# Side-chain swaps in a nanobody against a PTS EIIA type-4 domain

Target, a bacterial PTS EIIA type-4 domain-containing protein: MKRKFLIGSHGRLASGLQSSIDILAGMGQALETIDAYVDDSDYTSQIDDFIAGVAADEQGLIFTDLLGGSVNQKMVTAVMNSGKDNIFLITNSNLATLLSLVFLKPGEALTKDEIVTVINESQVQLVDLVPETNSEDDFFD

Starting binder, a 115-residue nanobody: QVQLVESGGALVQPGGSLRLSCAASGFTGDIKAMRWYRQAPGKEREWVAGMLSIINLKSYEDSVKGRFTISRDDARNTVYLQMNSLKPEDTAVYYCNVYIRRDYWGQGTQVTVSS

The two are predicted to dock like this:
């Protein structure tokens, strides 16, 4: 089962994420991108074309930059208006989540539970720069 | 020149185990992604397992999940596929794929699972 990917963002974050995925995994060509608001062009037709291009036996994954932002809202509206149930929309997107979802199980659909698991495992994290005392290190020789 | 040499393919009984190896040489830089594919007679090549090094992500086709394990040895530039609980449906030529700056393919190694 083929998966199709669209990234939409304010500014060039979408094409930047595509570039990074290509460097890291060689998979940038698998992603369609919308760098919204870099000029006065109307990108809503590209959203509609992507959605129309997801066949009933395919899966669409749409990524946006900010929950509730205008790009996210336009994607939500377009997916809802399509009536399709094979398109998933992810927001507050980061590189780790994108890499994981693009790389996993090529040629196979992901379930909602699998997508949620990946999201939960690829969250933005605060790096702990203070050495931790590991509980295993409490053991004596 | 980048070279990938697969080994470890054999004839094995159902329920048995094999470890495939893919030794990579002739390159500079890091192996960024590693994958195993397989092709049964008369079928298209299908993806089996993958590993993306930078985030230590491992992924498996549903039919092999829990039975197969992909891994690597950085010191030897070698990618492995540990295959446990082998079934006749696992019979195929197994191909190693690595991404460095582009994709490179091995020649394949035959795995046959039969009584």
């Amino acid at each position: 089962m083929k998966r199709k990917f669209l990234i939409g963002s304010h500014g060039r974050l979408a094409s930047g994420l595509q570039s990074s995925i290509d460097i890291l995994a060689g998979m940038g060509q698998a992603l369609e991108t919308i760098d919204a608001y870099v000029d006065d062009s109307d990108y809503t037709s590209q959203i509609d074309d992507f959605i129309a291009g997801v066949a009933a036996d395919e899966q669409g994954l749409i990524f946006t930059d900010l929950l509730g932002g205008s790009v996210n809202q336009k994607m939500v509206t377009a997916v809802m208006n399509s009536g399709k149930d094979n398109i998933f929309l992810i927001t507050n997107s980061n590189l780790a989540t994108l890499l994981s979802l693009v790389f996993l199980k090529p040629g196979e659909a992901l379930t909602k539970d699998e997508i949620v698991t990946v999201i939960n495992e690829s969250q933005v994290q605060l790096v702990d720069l203070v050495p931790e005392t590991n509980s295993e290190d409490d053991f004596f020789d | 020149q980048v070279q990938l040499v697969e080994s470890g393919g054999a004839l094995v009984q159902p329920g048995g185990s094999l470890r495939l190896s893919c030794a990579a040489s002739g390159f500079t830089g890091d192996i960024k992604a590693m994958r195993w594919y397989r092709q049964a007679p008369g079928k298209e090549r299908e993806w089996v397992a993958g590993m993306l090094s930078i985030i230590n992500l491992k992924s498996y086709e549903d039919s092999v999940k829990g039975r197969f394990t992909i891994s690597r040895d950085d010191a030897r530039n070698t990618v492995y596929l540990q295959m446990n609980s082998l079934k006749p449906e696992d019979t195929a030529v197994y191909y190693c794929n690595v991404y460095i700056r582009r994709d490179y393919w091995g020649q394949g190694t035959q795995v046959t699972v039969s009584s």

The site comprised two stretches of the target. One ran from helical D22, I23, L24 and A25 through G26 to M27. The other presented A96, L99, S100 and F103 on a helix, followed by a loop bearing L104, K105, P106 and E108. The binder's CDR1 and CDR3 faced the first stretch, CDR2 reached both, and framework residues met the loop.

Every structure and binding effect here was computed, and none was measured. Residues are numbered sequentially along each chain, without an antibody numbering scheme. Each candidate was made from the running best and compared with it.

## S59→E

The binder's S59, in CDR2, lay against target L104 and hydrogen-bonded to the backbone of K105. After S59→E, the binder was predicted to bind far more loosely. No reliable bound arrangement emerged, so the cause is uncertain, but a longer, charged side chain may not have fitted so near the target's backbone. The swap was dropped.

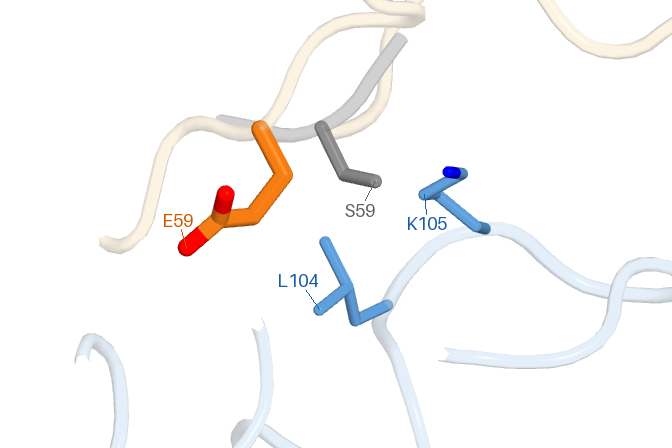
S59→E beside target L104 and K105, with the old side chain gray, the new one orange and target residues blue. In every panel, a dashed line is a polar contact in that particular model; the text goes by what most predictions agree on, which may be fewer bonds.

## K32→R

In CDR1, K32 hydrogen-bonded to the backbone of target I23 and rested on L24. K32→R likely made the binder neither tighter nor looser than the running best. Arginine kept those contacts and also leaned on I23. Either long, basic side chain could apparently do the job, and lysine stayed.

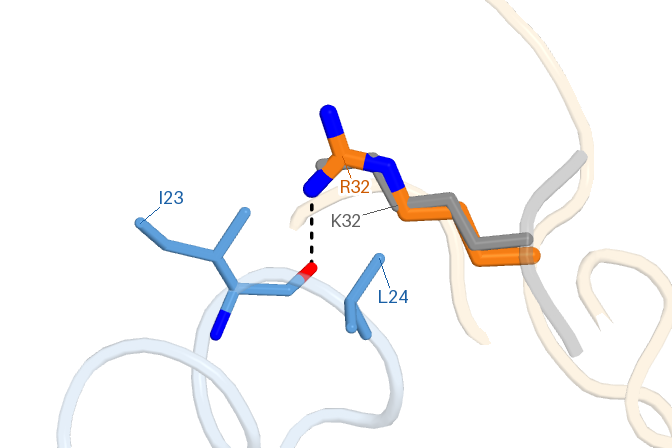
K32→R with target I23 and L24.

## R35→T and S59→R

The binder's R35 hydrogen-bonded to the backbone of target A25, while S59 held L104 and K105. Per the model, R35→T with S59→R probably lowered affinity. T35 only grazed target F103, and R59 bonded to S100 instead of K105.

The binder also shifted. Its A33 gained target F103 and its W47 gained L104 and E108, but K32 lost I23 and L24, and L57 lost S100. The new contacts apparently did not repay the losses. Neither swap could be blamed alone, and both were dropped.

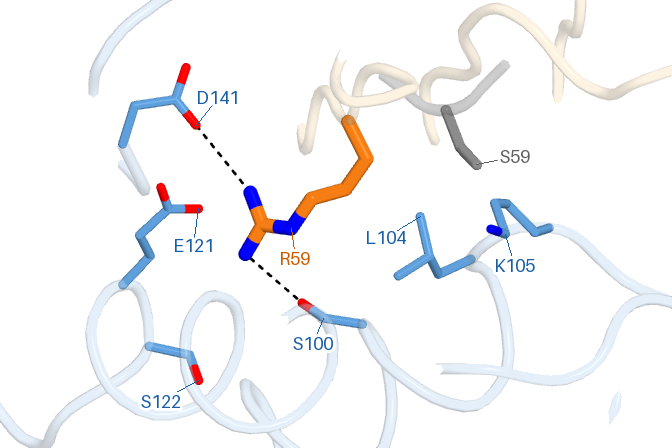
S59→R with target residues including S100, L104 and K105.

## A33→V

A33, in CDR1, made only glancing contact with target F103. Under A33→V, predicted affinity went up. Valine settled against target A25, although binder K32 lost its contact with L24 and R35 its hydrogen bond to A25. The added methyl groups probably filled nonpolar space that alanine had left open. This candidate became the running best.

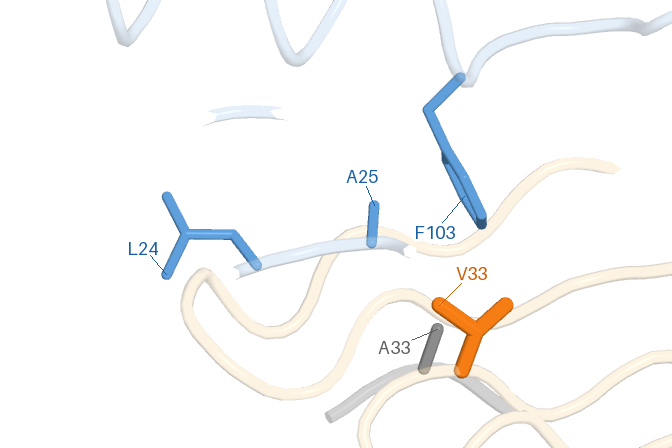
A33→V with target L24, A25 and F103.

## Y99→F

The binder's Y99, in CDR3, lay across target A25 and G26. Its initial hydrogen bond to the backbone of D22 was no longer evident in the running best. With Y99→F, binding was predicted to improve. Phenylalanine touched the same residues, so the contacts did not explain the gain. Possibly it avoided the cost of drawing an unpaired hydroxyl out of water. F99 joined V33 in the running best.

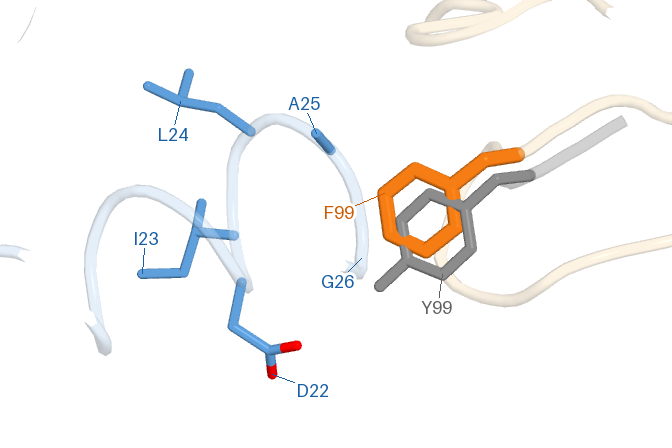
Y99→F along target D22 to G26.

## V33→T and G50→H

In the running best, V33 touched target A25 and F103, and G50 in CDR2 just brushed F103. After V33→T and G50→H, the binder likely bound much more loosely. The model could not place it with confidence. Threonine brought a hydroxyl to a nonpolar contact, and histidine added a ring where there had been no side chain. Either could have been responsible, and neither was kept.

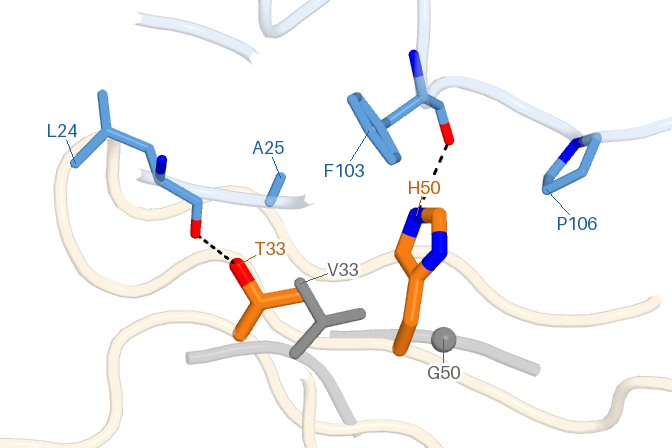
V33→T and G50→H with target L24, A25, F103 and P106.

## F99→V

The ring of binder F99 covered target A25 and G26. F99→V likely made the binder far looser than the running best. Valine hardly reached either residue, and new contacts from binder K32 to I23 and L52 to A25 did not compensate. Hydrophobicity alone seemed insufficient without the reach and flat face of a ring. F99 stayed.

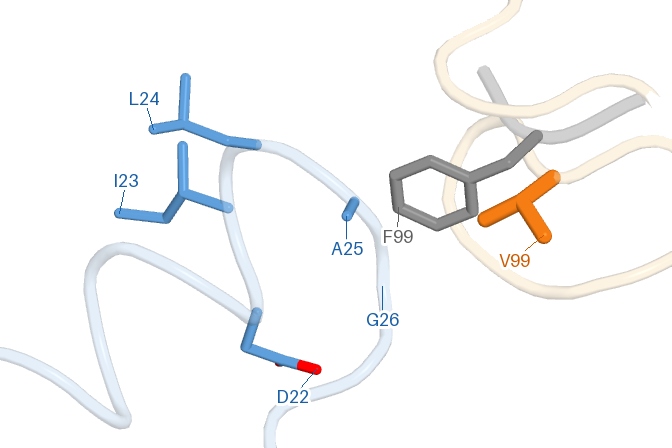
F99→V along target D22 to G26.

## D30→E

D30, in CDR1, had no lasting contact with the target. Per the model, D30→E probably left affinity about the same. Glutamate found no steady partner either, as might be expected of a similar side chain away from the interface. D30 was retained.

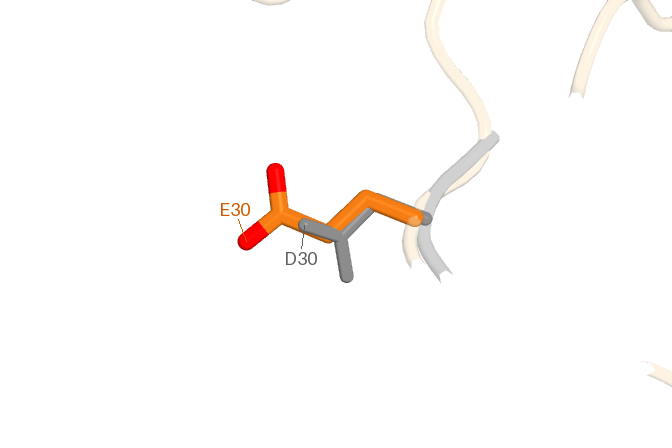
D30→E, with no target residue near enough to be drawn.

## S59→A

The binder's S59 still touched target L104 and bonded to the backbone of K105. Under S59→A, predicted affinity fell sharply. Alanine kept the L104 contact but could not form the hydrogen bond. Because this swap removed only the hydroxyl, it suggested that the bond itself mattered and that small size was not enough. Serine stayed.

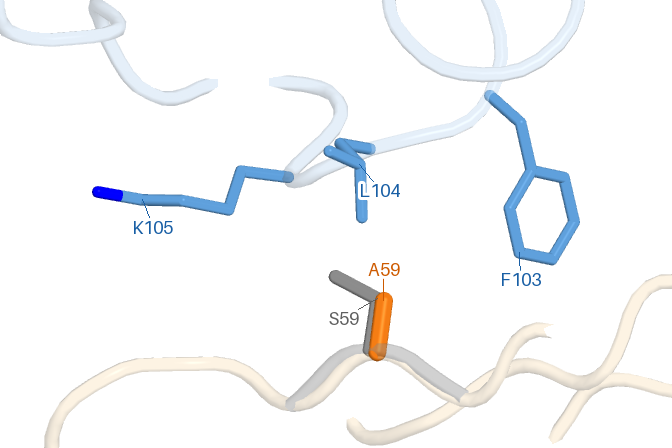
S59→A with target F103, L104 and K105.

## V33→A and L57→I

Binder V33 met target A25 and F103, while L57 in CDR2 spanned S100, F103 and L104. If V33→A and L57→I were made, binding would probably be severely compromised. A33 merely skimmed F103, and I57 kept S100 and L104 but lost F103. Binder I55 gained contact with L99 and S100.

Reversing the earlier valine gain plausibly cost something, and isoleucine's earlier branch point may have suited F103 poorly. The share due to I57 was not isolated, and both swaps were dropped.

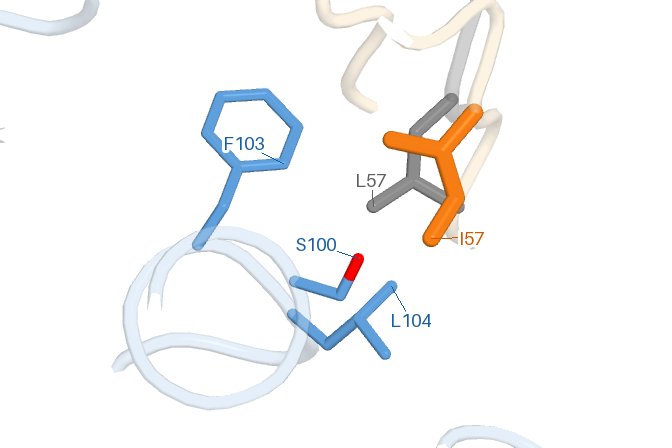
L57→I with target S100, F103 and L104.

## S59→I

This candidate replaced the binder serine that sat against target L104 and the K105 backbone. After S59→I, the binder was predicted to bind much more weakly. No dependable complex was modelled. Isoleucine added bulk and lacked a hydroxyl, and together with the glutamate, arginine and alanine candidates it pointed to a need for a short hydrogen-bonding side chain. S59 remained.

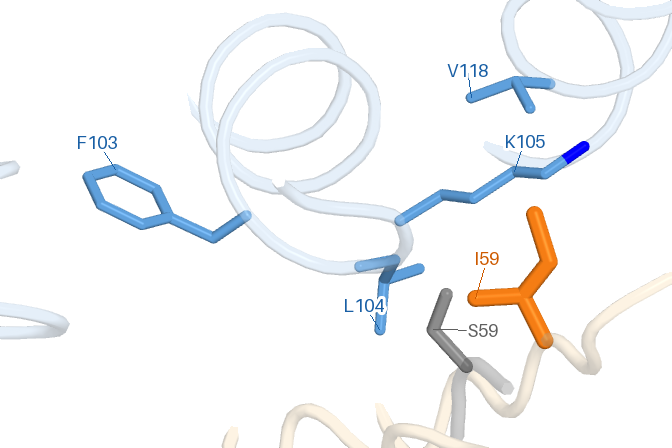
S59→I with target F103, L104, K105 and V118.

## I54→V and I55→L

In the running best, these CDR2 residues made only faint contact, I54 with target L24 and L99, and I55 with S100. I54→V with I55→L likely made the binder tighter. V54 nestled against L24, and L55 against L99 and S100. The backbone of binder D62 gained a hydrogen bond to target E108, while V33 lost F103.

Both positions stayed nonpolar, so a better match of shape was the likely reason, though neither swap could be credited alone. Both entered the running best.

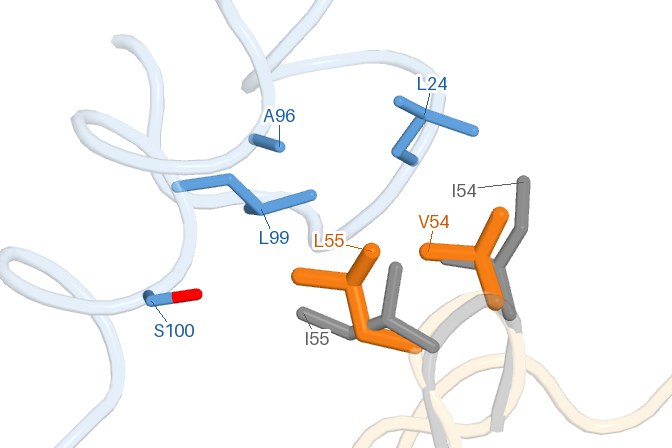
I54→V and I55→L with target L24, A96, L99 and S100.

## F99→E

Binder F99 continued to rest on target A25 and G26. Per the model, F99→E probably lowered affinity greatly. Glutamate kept G26 but lost A25. Binder V33 regained F103, but L55 lost S100 and D62 its bond to E108. A carboxylate was probably a poor cover for this uncharged patch, with acidic target D22 nearby. The swap was dropped.

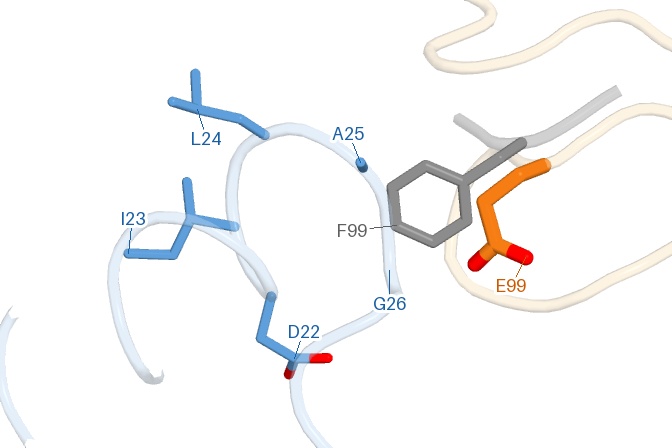
F99→E along target D22 to G26.

## F99→R

Here a positive side chain replaced the binder's ring over target A25 and G26. Under F99→R, predicted affinity dropped steeply. Arginine also kept only G26, and binder L55 again lost S100. Since both charges and the smaller valine fared badly, the missing aromatic ring was the simplest shared explanation. F99 stayed.

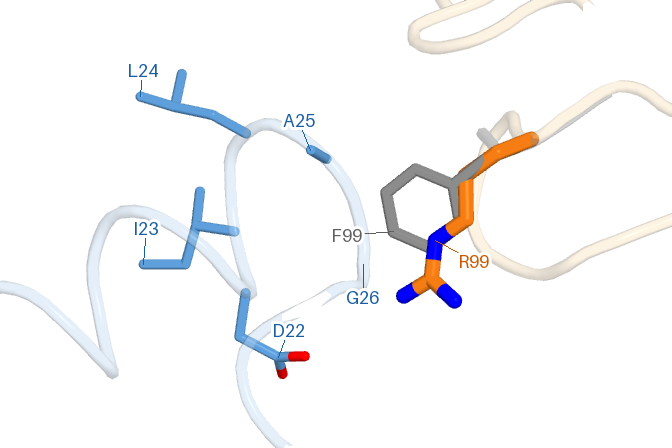
F99→R along target D22 to G26.

## L52→Y

L52, in CDR2, sat against target L99 and F103. If L52→Y were made, binding would probably be badly weakened. Tyrosine kept those contacts and hydrogen-bonded to the backbone of L24, which binder F99 now also touched. However, binder K32 lost its bond to I23, V54 lost L24 and L55 lost S100. The larger ring seemed to win its contact by displacing its neighbors, and leucine was retained.

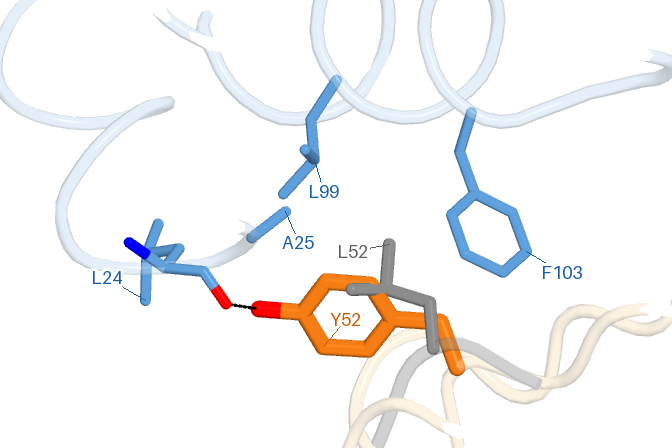
L52→Y with target L24, A25, L99 and F103.

## L55→G

The binder's L55 lay on target L99 and S100. After L55→G, the binder likely bound far more loosely. Glycine made no sustained contact, and binder V54 lost L24 as well. Removing the side chain probably uncovered the helix surface and left CDR2 more flexible. L55 was kept.

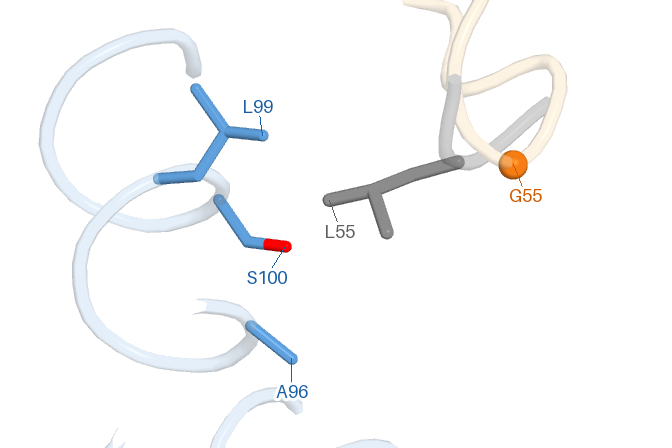
L55→G with target A96, L99 and S100.

## The resulting design

The best design overall carried A33→V, I54→V, I55→L and Y99→F. It was predicted to bind far better than the starting binder, with a confidently modelled interface.

Final sequence: QVQLVESGGALVQPGGSLRLSCAASGFTGDIKVMRWYRQAPGKEREWVAGMLSVLNLKSYEDSVKGRFTISRDDARNTVYLQMNSLKPEDTAVYYCNVFIRRDYWGQGTQVTVSS

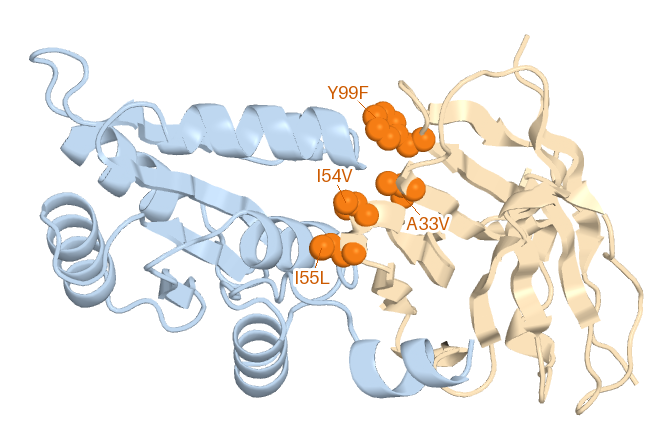
The whole final complex, with the target pale blue, the binder pale orange and side chains that differ from the start as orange spheres.

## What this target wants from a binder

The predictions favored closely fitted nonpolar side chains. Binder position 99 did best with phenylalanine over target A25 and G26, and position 33 with valine against A25. In CDR2, V54 met target L24, while leucines at 52, 55 and 57 covered L99, S100, F103 and L104.

Hydrogen bonds to the target's backbone flanked this core. The predictions favored serine at binder position 59 for K105, and accepted lysine or arginine at 32 for I23. Binder W47 lay on target K105 and P106, and D62 formed a salt bridge with K105, but neither was varied. Nor was E61, which, like D62, placed a negative charge near target E108.

The predictions argued against replacing S59, putting a charged or small residue at 99, enlarging 52 to tyrosine, or removing the side chain at 55. The paired swaps involving 35, 50 and 57 also fared poorly, though individual blame was unresolved. A new hydrogen bond was no guarantee of a predicted gain when neighboring contacts were lost.